Tuning a minibinder against an X8 domain

The target is an X8 domain from the flowering plant group Pentapetalae: MLKDNNEVKTWCIAKPSSNETALSNNLQYACDNEMVDCGILEEGNACFCPNTLINHASIAMNLYYQANGHNYWDCDFMKSGLITISDPSYGDCKY

The starting design is an 87-residue minibinder: GKLSKKEIIKMLLKAFKNRLEDMVRVVKENPEAFLKEGEDLEALFKRLFRKMEKQLEKHFKAKGLSISEGEDTLKEMKKEYLKEFLQ

Predicted complex (target, then binder):
């Protein structure tokens, strides 16, 4: 029996082993969704840096996951997503 | 400009359909990971569909719309994807 009944927030991040094709597809899929605003990934905004595909894809995947209610299938991304209970936010970038 | 009310409804429903396809694909690979005690596959699908509908309702509300605007389409999706889920 779980001792901890508190709701634990979860995030979706890209698996470190994801290849560039998967990351590019994930970024496009998540951001080509009117329920998700990927503007935070634009240059000058909080989540732009580091300017790497894995950073941008990971944040986009999480925006999609958060917007859709934290369902397991919303972080699958053809098995390239990883659900974490550790807040992956950094600097001014809030996942 | 801005998208019309009807265009926004179509986009919300299309996005929901894509997510529903993802749910069916992922859950069918290992339904046991999602089943609650006493559930059959039909009950599992209906529970997950309702959970997804509740989130869709939030998106409708965020756009100033009611989920009733998509009621007929959602009923059709539910029937179609339940069939696929049970195959």
């Amino acid at each position: 029996m779980l001792k901890d009944n508190n709701e634990v927030k979860t995030w979706c991040i890209a698996k470190p082993s994801s290849n560039e094709t998967a990351l590019s597809n994930n970024l496009q899929y998540a951001c080509d969704n009117e329920m998700v605003d990927c503007g935070i990934l634009e240059e000058g905004n909080a989540c732009f840096c580091p300017n790497t595909l894995i950073n941008h894809a990971s944040i986009a995947m999480n925006l999609y996951y958060q917007a859709n209610g934290h369902n397991y299938w919303d972080c699958d991304f053809m098995k390239s997503g990883l659900i974490t209970i550790s807040d992956p936010s950094y600097g001014d970038c809030k996942y | 400009g801005k998208l019309s009310k009807k265009e926004i409804i179509k986009m919300l429903l299309k996005a929901f359909k894509n997510r529903l396809e993802d749910m069916v694909r992922v859950v069918k690979e290992n339904p046991e990971a999602f089943l609650k005690e006493g559930e059959d596959l039909e009950a599992l699908f209906k529970r997950l569909f309702r959970k997804m509908e509740k989130q869709l309702e939030k998106h409708f509300k965020a756009k100033g719309l009611s989920i009733s605007e998509g009621e007929d389409t959602l009923k059709e999706m539910k029937k179609e994807y339940l069939k696929e889920f049970l195959q």

The site runs between two patches on the target. At one end, the target's aromatic Y72 and W73 meet a cluster of hydrophobic side chains from the binder's first two helices and the loop between them. At the other, a target loop presents acidic E34 beside nonpolar M35. Between and alongside these patches, the target's Y29, N68, D74, D76 and K79 offer hydrogen bonds and charge pairs.

All structures here are predictions, and every effect on binding is computed from them, not measured. Each mutant is built on the best design so far, the incumbent, and compared with it.

The first replacement is I8L, in the binder's first helix, where isoleucine makes no consistent contact with the target. The mutant is predicted to bind better and becomes the incumbent. L8 now rests against the target's E34, and two contacts appear elsewhere: binder N18 with target Y29, and binder K63 with target M35. Leucine is the same size as isoleucine but branches farther from the backbone, which may help it reach the target loop and settle this end of the helix.

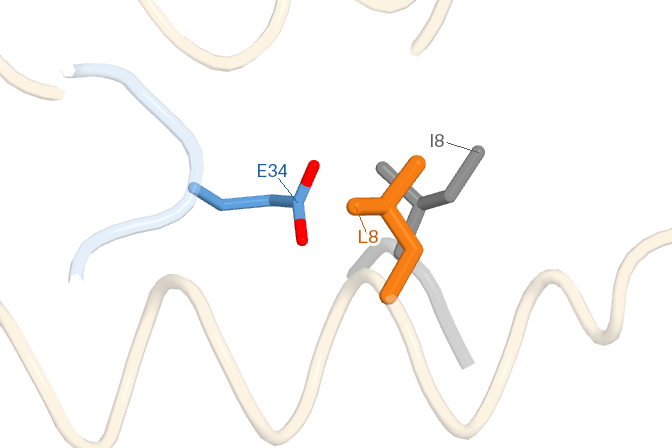
I8L beside target E34, with the old side chain in gray, the new one in orange and the target in blue. In every panel, a dashed line is a polar contact in that particular model; the text counts only contacts that most of the models share.

A33P changes the binder's connecting loop, where alanine only grazes the target's M1. The replacement is predicted to be tolerated, with no real gain, so the incumbent stays. Proline makes no lasting contact with the target. Its ring restricts the backbone, but this loop position can apparently accept the restriction.

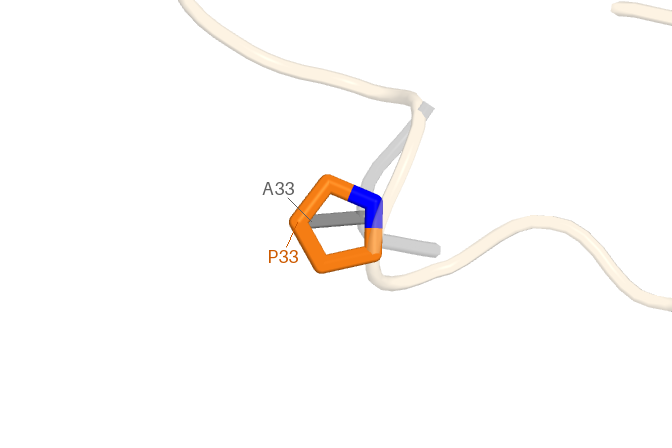
A33P in the binder, with no target residue near enough to be drawn.

In the second helix, K63V replaces a lysine that forms a salt bridge with the target's E34, hydrogen bonds to that residue's backbone and lies against target M35. This is predicted to diminish binding, and lysine is kept. Valine has no stable contact with the target, and binder L8 and L12 also lose their contacts with E34 and M35, respectively. A long side chain with a positive tip probably fastens the target loop in a way that short, neutral valine cannot.

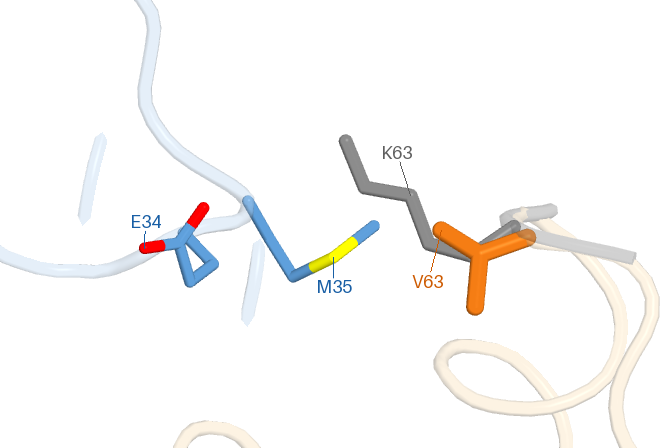
K63V with the target's E34 and M35.

The next mutant combines M23I and R47I. The binder's M23, in the first helix, sits against the target's W73, while R47, in the second, has no regular partner on the target. The pair is predicted to be severely damaging and is dropped. The mutant has no reliable placement on the target, so there are no new contacts to interpret, and this result alone cannot separate the two replacements.

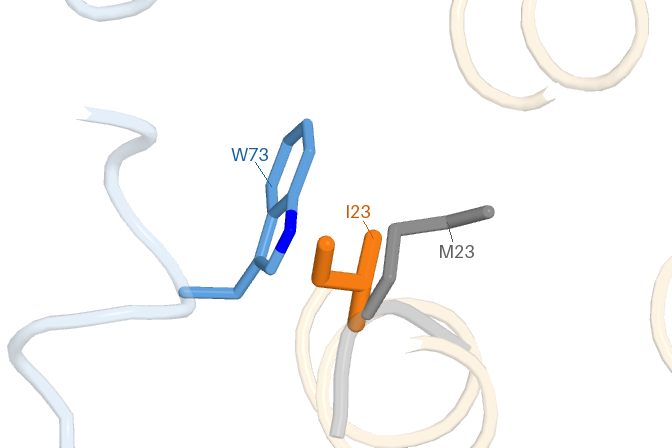
M23I near target W73, with the mutant superimposed on the incumbent's pose.

R19Y and M23P both fall in the first helix. Binder R19 touches the target's Y64 and N68, hydrogen bonds to the side chain and backbone of N68, and forms a salt bridge with D74, while binder M23 leans on W73. The mutant is predicted to bind far worse, and neither change is kept. No trustworthy model of the complex emerges. Proline lacks the backbone hydrogen bond donor that a helix relies on, and tyrosine removes a charge pair, so either could contribute.

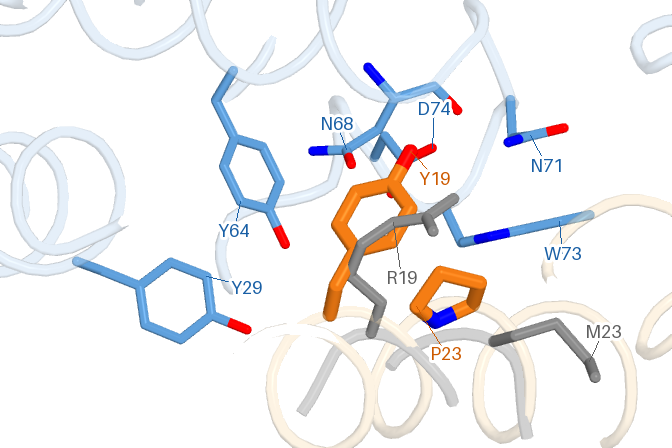
R19Y and M23P overlaid on the incumbent's pose, among target Y29, Y64, N68, N71, W73 and D74.

M23I on its own changes just the methionine that meets the target's W73. It is predicted to diminish binding sharply, and the incumbent stands. Again the binder cannot be placed with confidence, so this replacement is enough to produce a loss like the one seen alongside R47I. Both residues are hydrophobic, which points to shape as the likely cause. Flexible methionine can drape over a tryptophan ring, whereas isoleucine holds its bulk close to the helix.

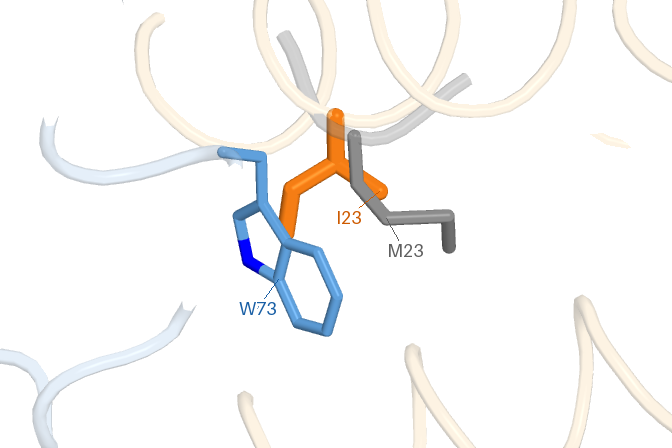
M23I next to the target's W73.

L48I and H59R alter the second helix. Binder L48 contacts the target's W73, and binder H59 touches M35 and hydrogen bonds to the backbone of A67. The mutant is predicted to bind worse and is set aside. Both new residues preserve those contacts, and binder R59 and Q55 even add hydrogen bonds to target N68. In the first helix, however, L8, L12 and R19 lose their packing with target E34, M35 and Y64, respectively. The added bonds may come at the price of a poorer overall fit, though neither replacement can be singled out.

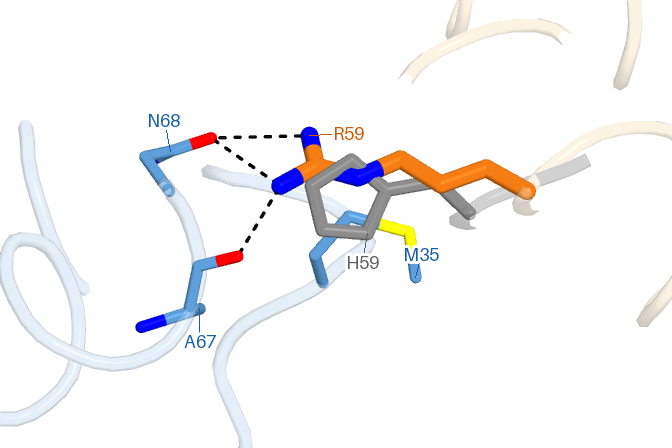
H59R with target M35, A67 and N68.

D22M replaces a first-helix aspartate that hydrogen bonds to the target's Y29. It is predicted to be damaging, so aspartate remains. Methionine reaches target W73 and D76, but the bond to Y29 disappears, as does the salt bridge from binder R25 to D76. The extra packing seems a poor trade for two polar links, even this close to the aromatic patch.

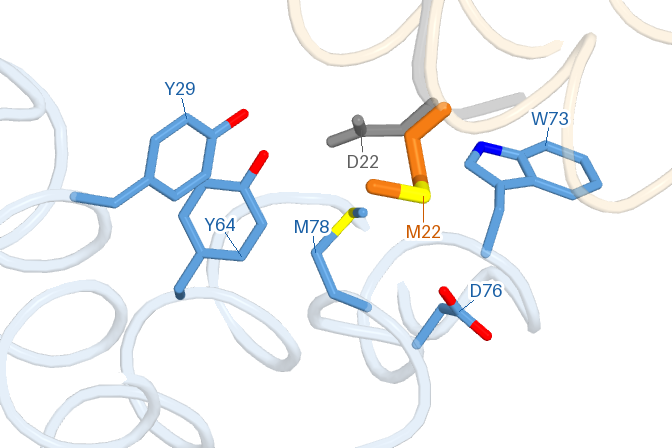
D22M amid target Y29, Y64, W73, D76 and M78.

N18Y and K63F come together. The binder's N18, in the first helix, lies against target Y29, and K63, in the second, holds target E34 and M35. The combination is predicted to diminish binding greatly and is not kept. Y18 scarcely brushes Y29, and F63 retains only the M35 contact. Binder L8, V26 and F34 also lose touch with target E34, Y72 and W73, respectively. Phenylalanine can imitate lysine's nonpolar stem but not its charged tip, a plausible part of the loss, although the bulky tyrosine may share the blame.

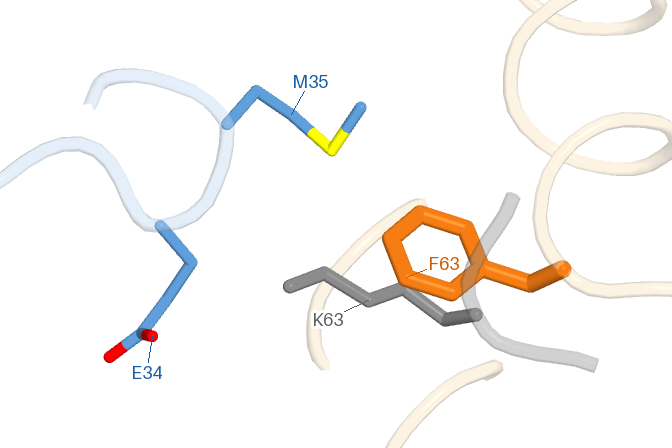
K63F alongside target E34 and M35.

M11A shortens a first-helix methionine that presses against the target's E34. The replacement is predicted to boost binding, and this mutant becomes the incumbent. Alanine itself hardly reaches E34, but binder L3 and L12 now do, and binder A15 meets target M35, while K63 gives up its M35 contact. Removing bulk probably lets the surrounding residues fit more closely around the target loop. A side chain can touch the target and still be in the way.

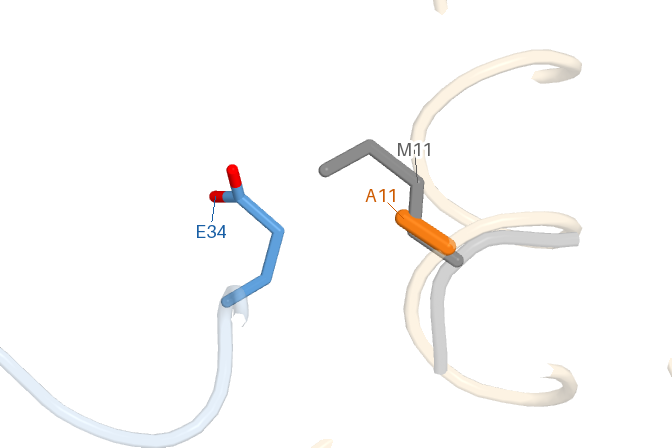
M11A beside the target's E34.

The next mutant carries E37A and K63A. Binder E37 is a loop residue with no persistent target contact, while K63 engages target E34 through packing, a salt bridge and a hydrogen bond to its backbone. The mutant is predicted to bind much worse and is discarded. Neither alanine holds on to the target. Binder A11 gains a contact with E34 and R19 a hydrogen bond to N68, but binder L3, A15 and H59 lose packing with E34, M35 and A67, respectively. Loss of the lysine is the likelier cause, given K63V, though an effect of E37A cannot be excluded.

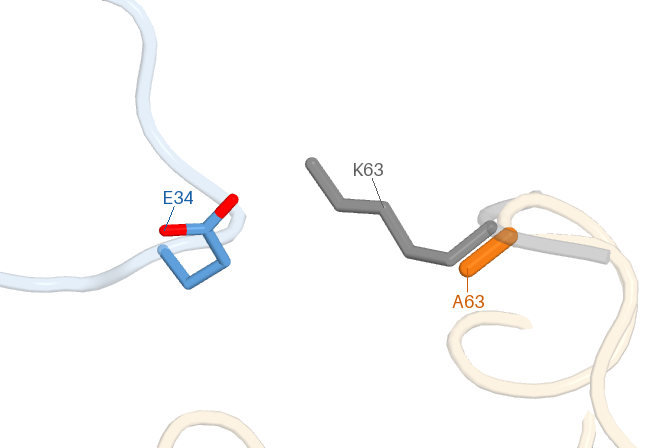
K63A with target E34.

A15N and A33M enlarge two binder alanines. A15, in the first helix, touches target M35, and A33, in the loop, has no settled contact. Together they are predicted to be advantageous, and both pass into the new incumbent. N15 lies against the target's N33 and hydrogen bonds to the backbone of E34, while binder M33 reaches target Y72. Nearby contacts shuffle: binder A11 takes over from L3 against E34, K63 regains M35, and H59 trades its packing with A67 and a hydrogen bond to N68 for packing with N68. An amide facing exposed backbone and a flexible hydrophobic chain facing a ring both make chemical sense, but the credit belongs to the pair.

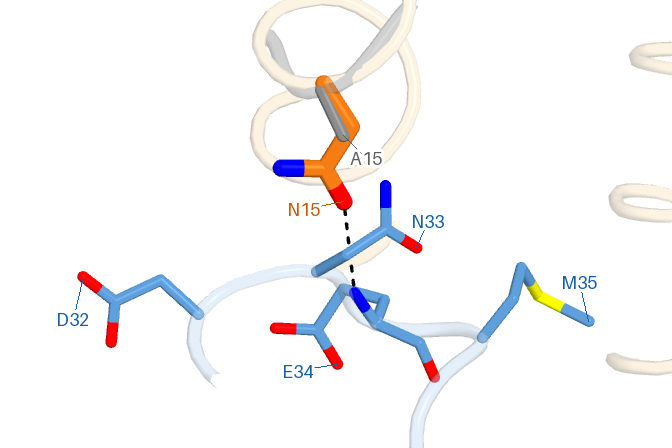
A15N with the target's D32, N33, E34 and M35.

E29R reverses a charge at the end of the first helix, where glutamate forms a salt bridge with the target's K79. Predicted binding is essentially unchanged, and the incumbent stays. Arginine pairs with target D76 instead, while lying against the similarly charged K79. With both signs of charge available here, the mutant seems to swap one workable arrangement for another.

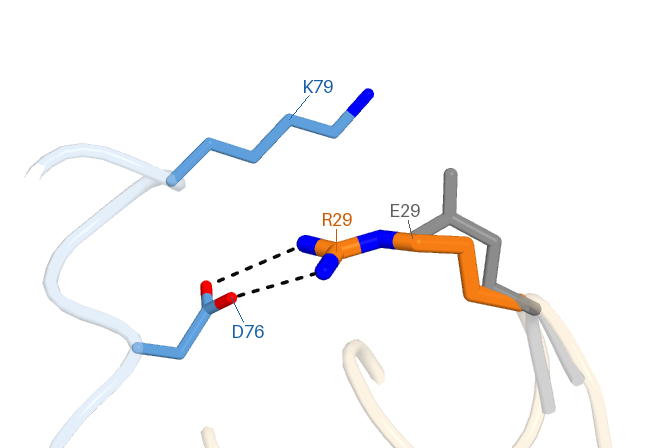
E29R with target D76 and K79.

K14R and R19G are both in the first helix. Binder K14 has no consistent target contact, whereas R19 has its network with target Y64, N68 and D74. The pair is predicted to be tolerated, but brings no gain and is not adopted. R14 remains unengaged, and G19 only skims target Y29, Y64 and W73. Binder Q55 gains a hydrogen bond to the backbone of target A67, and H59 loses its packing with N68. These contacts do not explain why losing so much costs so little, but they caution against assuming that a well-connected residue is essential.

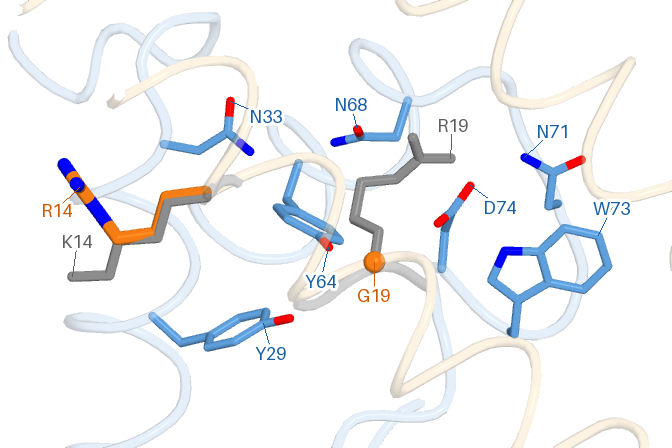
R19G and K14R with target Y29, N33, Y64, N68, N71, W73 and D74.

F34V replaces a binder loop phenylalanine that contacts both Y72 and W73 of the target. The mutant is predicted to bind about as well, leaving the incumbent in place. Valine keeps the Y72 contact and loses W73. That tryptophan still has binder M23, V26, V27, L48 and M52 around it, which may make one more neighbor dispensable.

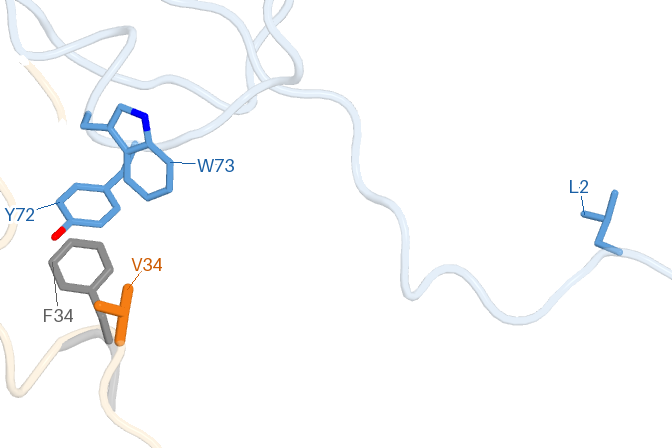
F34V near the target's L2, Y72 and W73.

K51E reverses the charge of a second-helix lysine that hydrogen bonds to the target's N71. The replacement is predicted to be neutral and is not carried forward. Glutamate finds no stable partner on the target. The original bond probably adds little, as is common when water can satisfy the same polar groups.

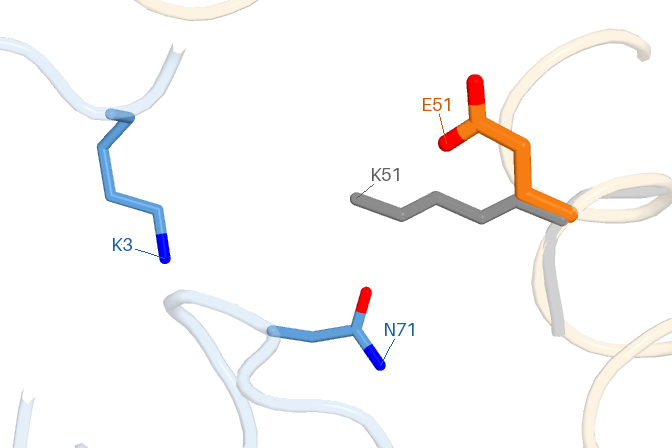
K51E with target K3 and N71.

The best design overall carries I8L, M11A, A15N and A33M. It is predicted to bind far better than the starting design, and its interface is modelled with confidence. Its sequence is: GKLSKKELIKALLKNFKNRLEDMVRVVKENPEMFLKEGEDLEALFKRLFRKMEKQLEKHFKAKGLSISEGEDTLKEMKKEYLKEFLQ

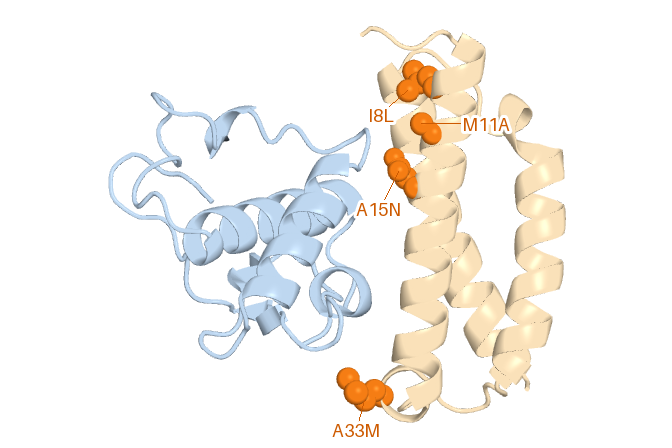
The whole final complex, with the target in pale blue, the binder in pale orange and the side chains that differ from the start as orange spheres.

The predictions favor a binder that holds both ends of this site. Around the target's Y72 and W73, they favor a hydrophobic cluster with methionine at binder position 23, supported by V26, V27, L48 and M52. The rim of that cluster is more forgiving: binder position 34 accepts valine, and methionine at 33 is favored as part of a pair with asparagine at 15.

At the target's E34 and M35 loop, the models prefer lysine at binder position 63, leucine at 8 and a small residue at 11, with N15 bonding to the loop's backbone. Between the patches, they prefer aspartate to methionine at 22, preserving its bond to target Y29 and the salt bridge from binder R25 to target D76. The polar contacts of binder R19, E29 and K51 appear more negotiable.

The changes to avoid, by these predictions, are isoleucine and probably proline at binder position 23, loss of the long, positive side chain at 63, and replacements that add a local contact while loosening the first helix's fit against the target.